Mutating a nanobody against the iron transporter FeoA

The target was the iron transporter FeoA from Endozoicomonas: MTVTLGDLQTGEKAQVSAFKKAGSAYRRKLLAMGLTPGTCFTVCRVAPLGDPIQLQVRGFQLSLRRHEAAAVEVTRL

The starting nanobody, numbered sequentially along its chain, was: QLQLVESGGGLVQAGGSMRLSCAASRNIIDFVMGWHRQAPGKQRELVAKILDDITMYADSVKGRFTISRDNTKNTVYLQMNSLKVEDTAVYYCAAEDLRTGEQYWGQGTQVTVSS

Modelled complex:
């Protein structure tokens, strides 16, 4: 099952599992910003047009664009 | 090498606002830019960082602080609103080279929030 961060709605909790190979251009940037495999998060807000998406990770909040979120494979928790 | 120079710090009343600037000596497009702070007797902590349009904020400042960048001016900003006494610290601009992981730091600018 291939669920991405971009498929999630406000309030959902998930864990980063992998990055899509087709999205490798974003992988390095997302890793540098703290979205690593195993990271758990909650979707705090999805803007009205679906972009940007705000996440709560333990100790910090991350905001990213829909196309970046689409590159992050997740497991719903 | 990358040189970073902070400006805009000073004394501000609680509830007030302040904007910090960090001028870089060259193009910052391939760097993770950020702000850290160190209060007396505490360890330096991350406040915010930005890479392209991806932003990250510490929970203690979310909703009050905004990081932004202007790549044409090689400058990063930290807009600080609703300031609290606990925001008092030396604020450091930081850059991390995305390719090598090498880190660069400014000298810091003092922010003092009075009650």
């Amino acid at each position: 099952m291939t669920v991405t961060l971009g498929d999630l709605q406000t309030g959902e909790k998930a864990q980063v599992s992998a990055f899509k190979k087709a999205g490798s251009a974003y992988r390095r940037k997302l890793l540098a910003m703290g979205l690593t495999p195993g990271t758990c998060f909650t979707v705090c807000r999805v803007a009205p047009l679906g972009d940007p998406i705000q996440l709560q990770v333990r100790g910090f909040q991350l905001s990213l664009r829909r196309h970046e979120a689409a590159a992050v494979e997740v497991t719903r928790l | 090498q990358l040189q970073l120079v902070e400006s805009g710090g000073g004394l501000v009343q609680a509830g007030g606002s302040m904007r910090l600037s960090c001028a870089a000596s060259r193009n910052i497009i391939d760097f993770v830019m950020g702000w850290h702070r160190q209060a007396p007797g505490k360890q330096r902590e991350l406040v915010a960082k930005i890479l392209d349009d991806i932003t990250m904020y510490a929970d203690s400042v979310k909703g009050r602080f905004t990081i932004s960048r202007d790549n044409t001016k090689n400058t990063v900003y930290l807009q600080m609103n609703s300031l609290k006494v606990e925001d008092t610290a030396v604020y450091y601009c930081a850059a991390e080279d995305l390719r090598t992981g090498e880190q660069y730091w400014g000298q810091g600018t003092q922010v003092t929030v009075s009650s």

All structures and binding effects were computed, not measured.

Round 1 tried K49F in the binder's CDR2 loop. The lysine donated a hydrogen bond to the backbone of target A32 and lay against target M33. Predicted affinity fell sharply, and the model found no reliable pose. A phenyl ring cannot donate that hydrogen bond, which probably contributed to the loss.

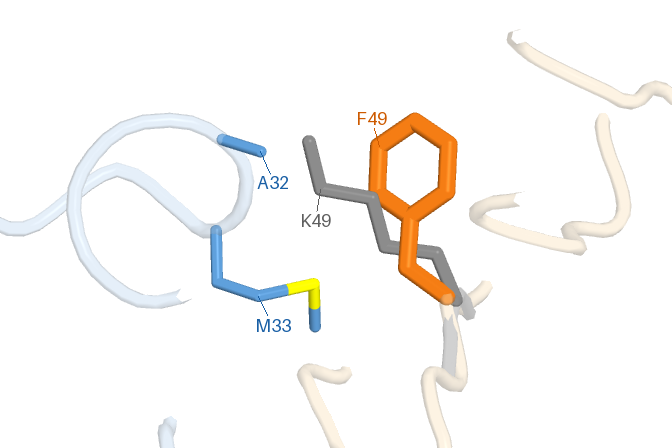
K49F overlaid on the earlier pose, with the old side chain in gray, the new one in orange, and target A32 and M33 in blue. Only one of the repeated predictions is pictured each time, with dashes for its possible hydrogen bonds; the text follows the consensus of the predictions, so the two can differ.

Round 2 made K49Y, replacing the same lysine beside target A32 and M33. Computed binding went far down. The variant could not be placed with confidence. Tyrosine can donate a hydrogen bond, but its rigid ring may not deliver the donor where a flexible lysine can.

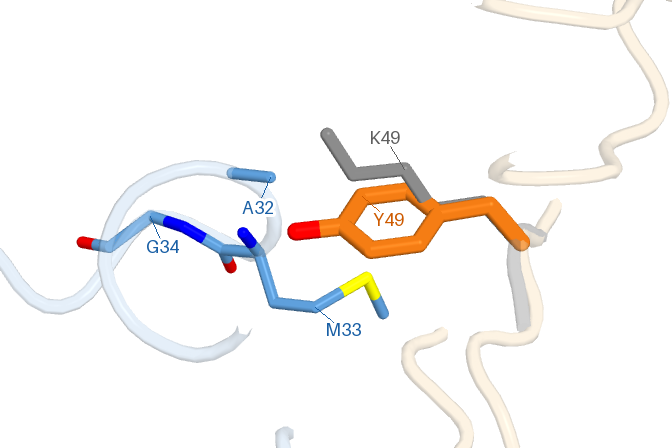
K49Y overlaid on the earlier pose, near target A32, M33 and G34.

In round 3, M56S replaced a CDR2 methionine that rested on target M33, F60 and L62. Predicted affinity decreased. Serine only grazed those residues and target Q61, so it was probably too small to cover this hydrophobic patch.

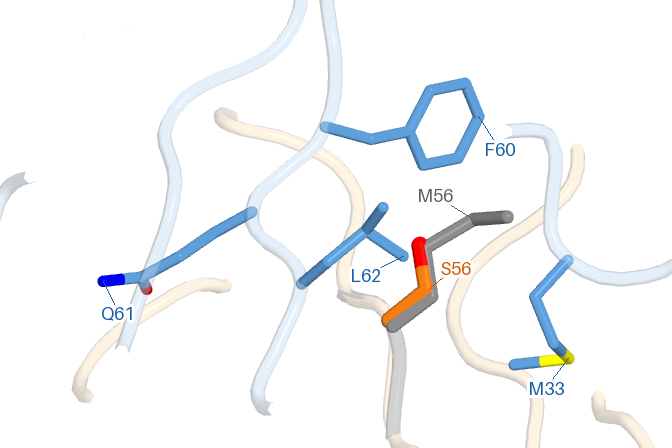
M56S beside target M33, F60, Q61 and L62.

Round 4 paired V32Y in CDR1 with K49G. The valine had only brushed target A32 and M33, the residues that the lysine engaged. The result was a large predicted loss, with no dependable pose. Glycine removed the lysine's side chain entirely, and tyrosine may have crowded the site, but their effects could not be separated.

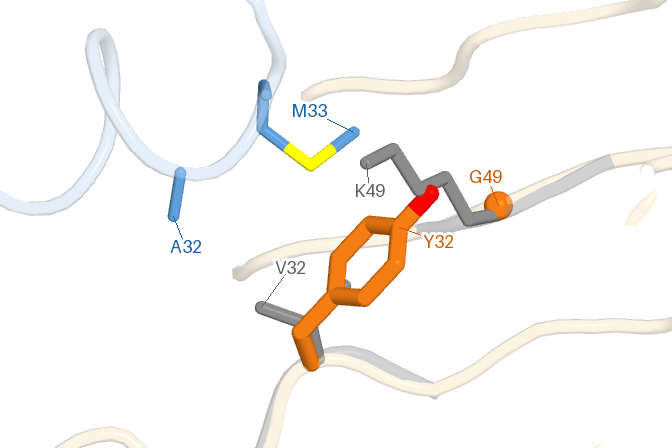
V32Y and K49G overlaid on the earlier pose, with target A32 and M33.

Round 5 combined K49V with L98Y, changing both the lysine bonded to target A32 and a CDR3 leucine that leaned on target R28. By the model, this variant was far less likely to bind. No trustworthy complex emerged. Valine could not supply the lysine's hydrogen bond, a plausible cause, while the tyrosine's own effect remained unknown.

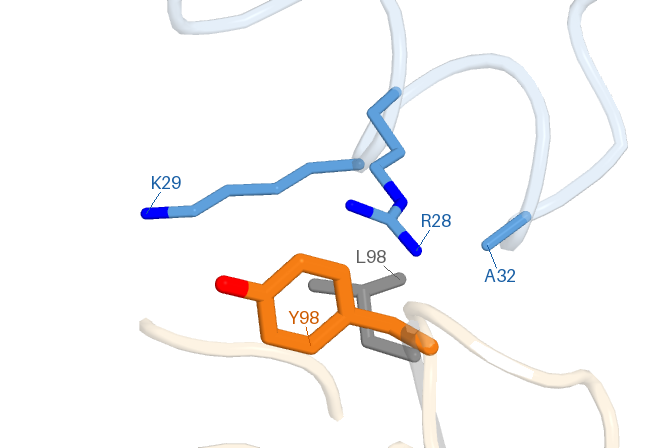
L98Y overlaid on the earlier pose, near target R28, K29 and A32.

Round 6 tested K49T, again at the contact with target A32 and M33. Predicted affinity dropped steeply, and the pose became uncertain. Threonine is polar but short, which suggested that the position needed reach as well as a donor.

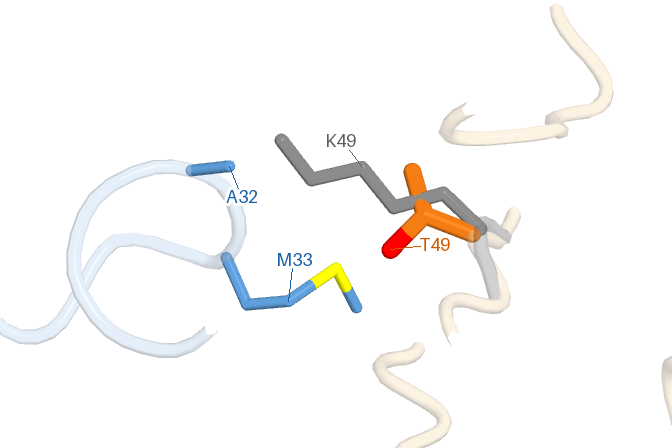
K49T overlaid on the earlier pose, beside target A32 and M33.

Round 7 brought K49R together with I54Y. The lysine held the backbone of target A32, and the CDR2 isoleucine sat against target M33 and E68. Computed binding went down. The binder adopted a different pose, with arginine hydrogen-bonded to the backbone of target L31 and A32, and tyrosine against target R28, K29 and A32. The ring may have been too wide for the isoleucine's place, although either mutation could have driven the shift.

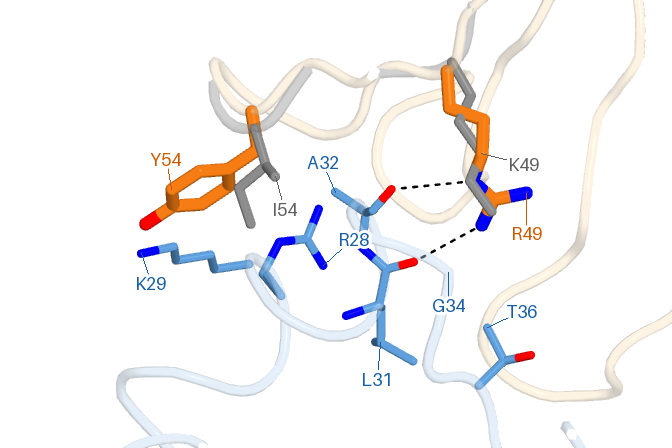
I54Y and K49R near target R28, K29, L31 and A32, with the old binder overlaid on the new pose.

In round 8, I54V trimmed one carbon from the side chain touching target M33 and E68. The predicted loss was large. The model no longer settled on a pose, suggesting that this spot depended on a side chain long enough to fill it.

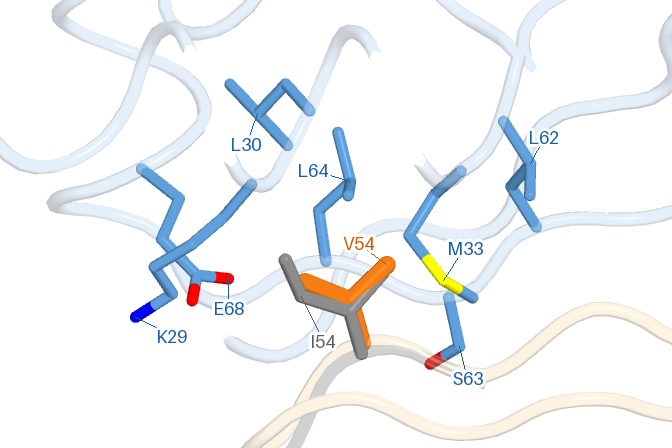
I54V among target K29, L30, M33, L62, L64 and E68.

Round 9, still working from the starting design, made A58P at a CDR2 alanine that lightly touched target G59 and F60. Predicted affinity rose, and this variant became the template for further mutations. Proline touched the same residues just as lightly, and binder M56 lost its packing against target M33, so the contacts did not explain the gain. Proline restricts the backbone and may have steadied a suitable local shape.

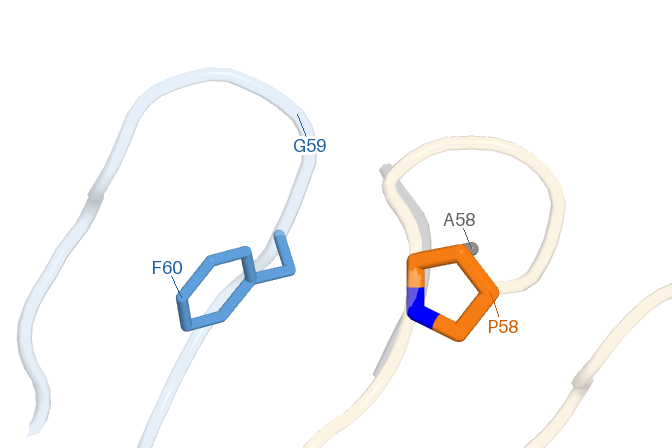
A58P next to target G59 and F60.

Round 10 introduced I54E. In the template, the isoleucine nestled among target K29, L30, M33, L62 and E68. Computed binding went down sharply, leaving no reliable pose. Placing a carboxylate among hydrophobic residues, close to the negative charge of target E68, was probably costly.

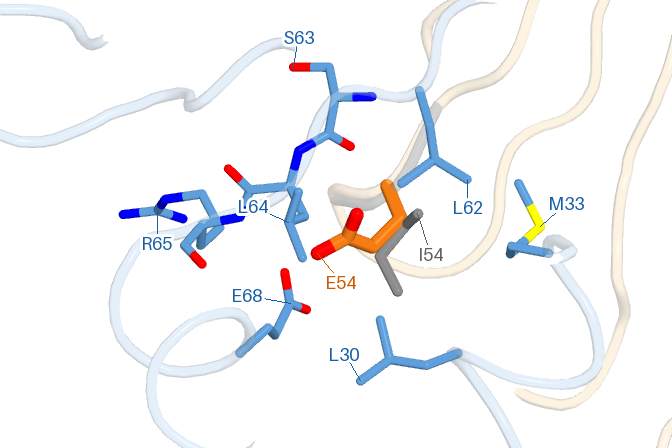
I54E overlaid on the earlier pose, near target L30, M33, L62, R65 and E68.

Round 11 made D53E, lengthening a CDR2 aspartate that lay against target R65 and formed a salt bridge with it. Predicted affinity was essentially unchanged, and the template stayed. Glutamate kept both interactions, presumably because the flexible arginine could accommodate either length.

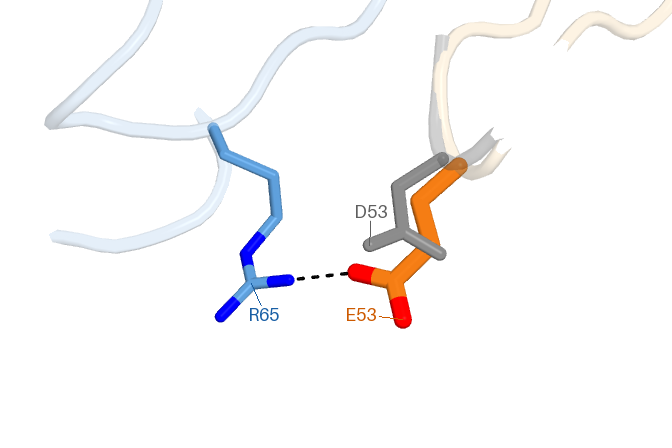
D53E facing target R65.

Round 12 joined M56S to R99W. The methionine then rested on target F60, while the CDR3 arginine only skimmed target R28. The model judged the variant much less likely to bind and could not place it confidently. Serine had already been unfavorable alone, but the larger loss here could have reflected the tryptophan or the changed template.

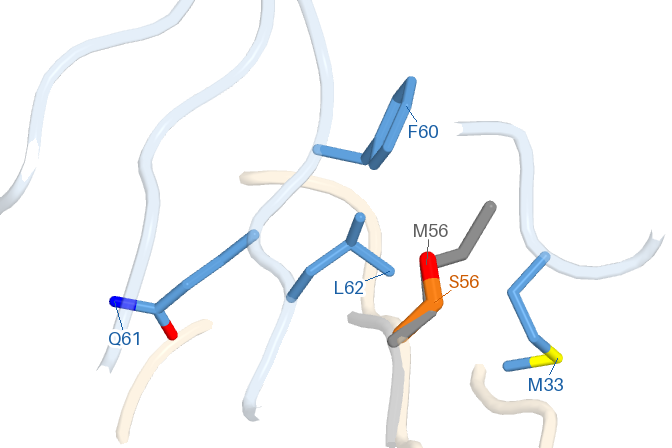
M56S with target M33, F60, Q61 and L62.

Round 13 tried I54M at the isoleucine surrounded by target K29, L30, M33, L62 and E68. Predicted affinity increased, and the mutation joined A58P in the template. Methionine kept the contacts with target K29, M33 and E68 and reached L64 in place of L30 and L62. Elsewhere, binder L98 gained contact with target K29, while binder D52 came near the like charge of target E68. A long, flexible, nonpolar chain apparently fitted this site better than a branched one.

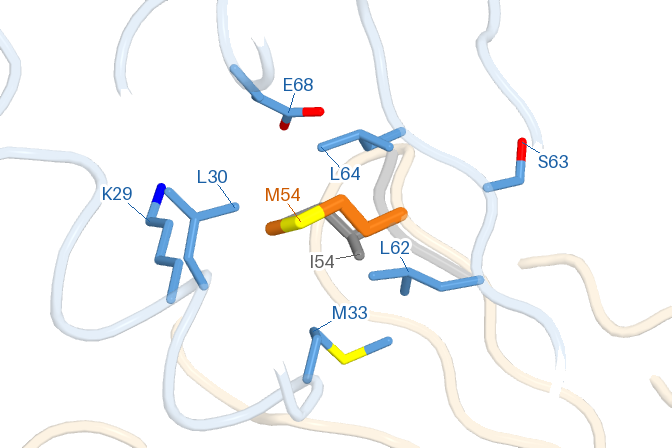
I54M among target K29, L30, M33, L62, L64 and E68.

In round 14, M54T replaced that methionine, which touched target K29, M33, L64 and E68. A large predicted loss followed, with no convincing pose. Threonine is short and branched like valine, and more polar, so it probably left the site poorly filled.

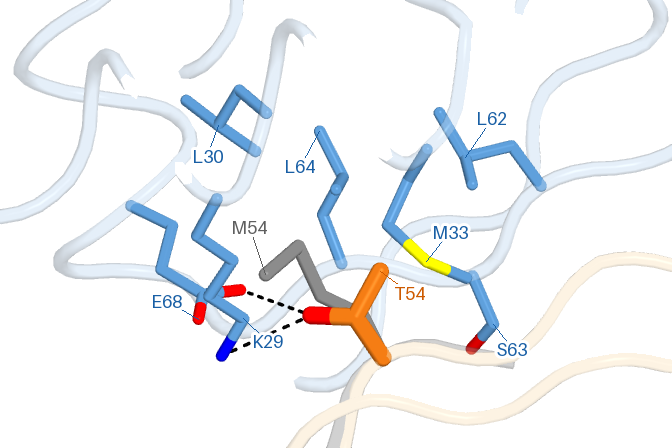
M54T with target K29, M33, L64 and E68 nearby.

Round 15 tested T55L, at a CDR2 residue whose backbone was hydrogen-bonded to the backbone of target S63. Computed binding held about level, and the mutation was not kept. Leucine preserved the bond, as might be expected of an interaction between main chains.

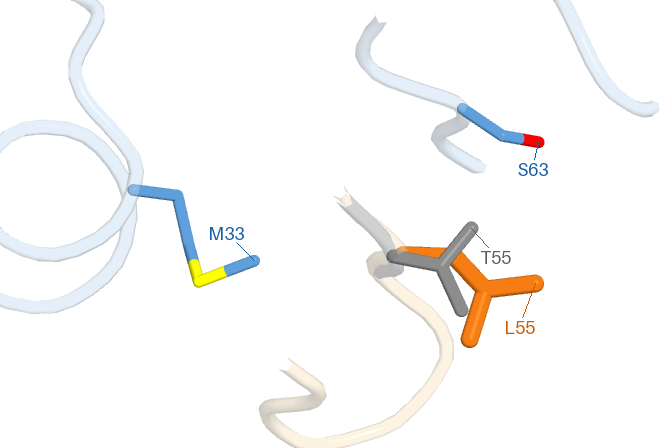
T55L near target M33 and S63.

Round 16 combined D52W with T55Y. The aspartate lay against target K29 in a salt bridge, though close to target E68, and the threonine paired with the backbone of target S63. Predicted affinity fell a long way. Tryptophan still touched target K29 but offered no charge, while tyrosine kept the backbone bond and added packing and hydrogen bonding with target S63. The lost salt bridge was a plausible cause, but either bulky ring could have contributed. Added contacts did not guarantee a predicted gain.

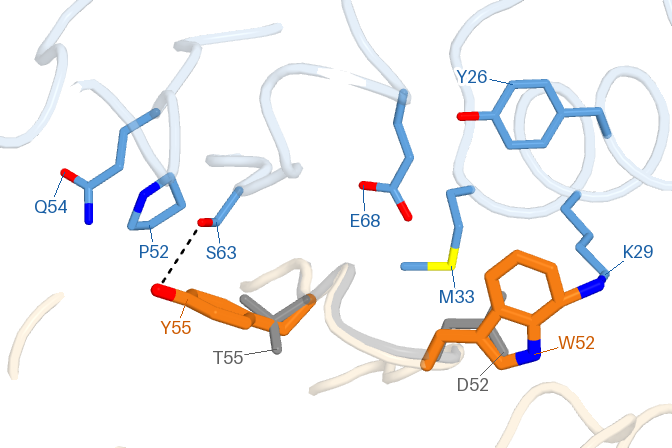
T55Y and D52W with target residues including K29, S63 and E68.

Round 17 made I50T and M56L in CDR2. The isoleucine scarcely reached target M33, and in this template the methionine covered target M33, F60 and L62. Computed binding went up, and both mutations entered the template. Threonine remained marginal to the interface, while leucine lay on target F60 and L62 without packing against M33. Leucine may have covered the patch with less loss of flexibility, but the contacts gave no clear explanation, and neither mutation was tested alone.

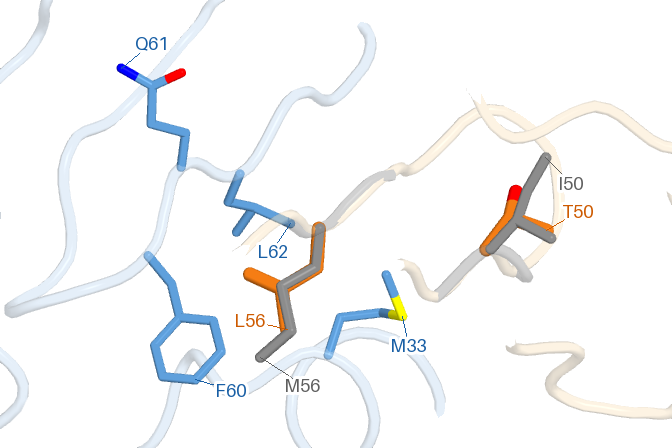
M56L and I50T beside target M33, F60, Q61 and L62.

Round 18 tried F31Y at a CDR1 residue with no persistent contact with the target. Predicted affinity hardly moved, so the template was retained. Tyrosine made no lasting contact either, and its hydroxyl was probably too distant to matter.

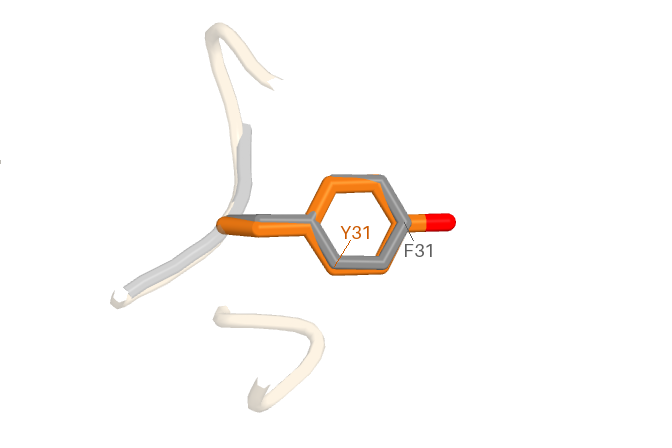
F31Y, with no target residue close enough to be drawn.

Round 19 paired D53Y with L56H. The aspartate formed a salt bridge with target R65, and the leucine sat on target F60 and L62. By the model, the variant was about as likely to bind as the template, and it was not adopted. Tyrosine lay against target R65 without the salt bridge, while histidine touched target F60 and hydrogen-bonded to the backbone of target M33. Binder K62 gained a hydrogen bond to target Q56, and binder P58 lost the packing it had by then acquired against target F60. These gains and losses may have cancelled.

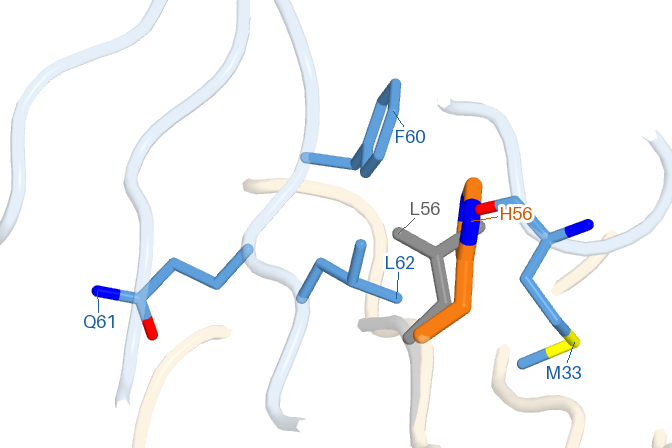
L56H near target M33, F60, Q61 and L62.

The best design was the template from round 17, carrying I50T, M56L, A58P and I54M, with predicted affinity far above that of the start: QLQLVESGGGLVQAGGSMRLSCAASRNIIDFVMGWHRQAPGKQRELVAKTLDDMTLYPDSVKGRFTISRDNTKNTVYLQMNSLKVEDTAVYYCAAEDLRTGEQYWGQGTQVTVSS

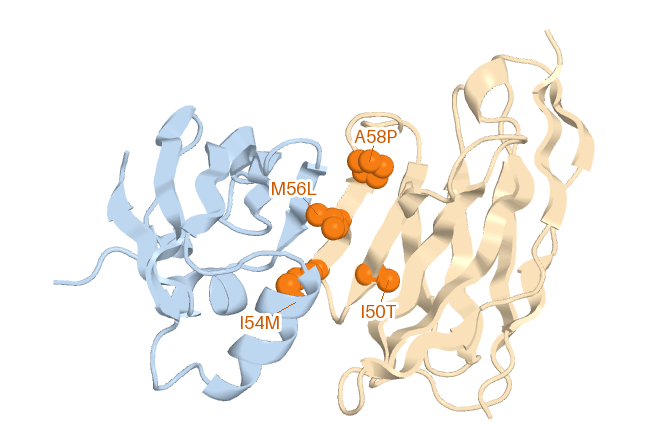
The whole final complex, with the target in pale blue, the binder in pale orange, and side chains that differ from the start as orange spheres.

Taken together, the predictions favored a binder that met FeoA mainly through CDR2 and the adjoining framework. Binder T55, Y57 and D59 formed main-chain hydrogen bonds with target S63, Q61 and G59, respectively. Within that stretch, proline was favored at binder position 58, and leucine was tolerated at 55. Against the neighboring target helix, binder L51 rested on target K29 and M33, and binder L98 on target R28 and K29.

At binder position 49, the model favored lysine, a long, flexible donor able to reach the backbone of target A32. Every variant that replaced it lost predicted affinity. Binder position 54 did best with a long nonpolar side chain, methionine ahead of isoleucine. Binder position 56 appeared to need enough bulk to cover target F60, with leucine in the best design and histidine tolerated alongside another mutation. The aspartate at binder position 52, facing target K29, seemed worth keeping, although it was never changed alone, whereas position 53, facing target R65, was more forgiving.

The predictions argued against aromatic or short residues at binder position 49, short or acidic residues at 54, serine at 56, and large aromatic rings placed together at 52 and 55.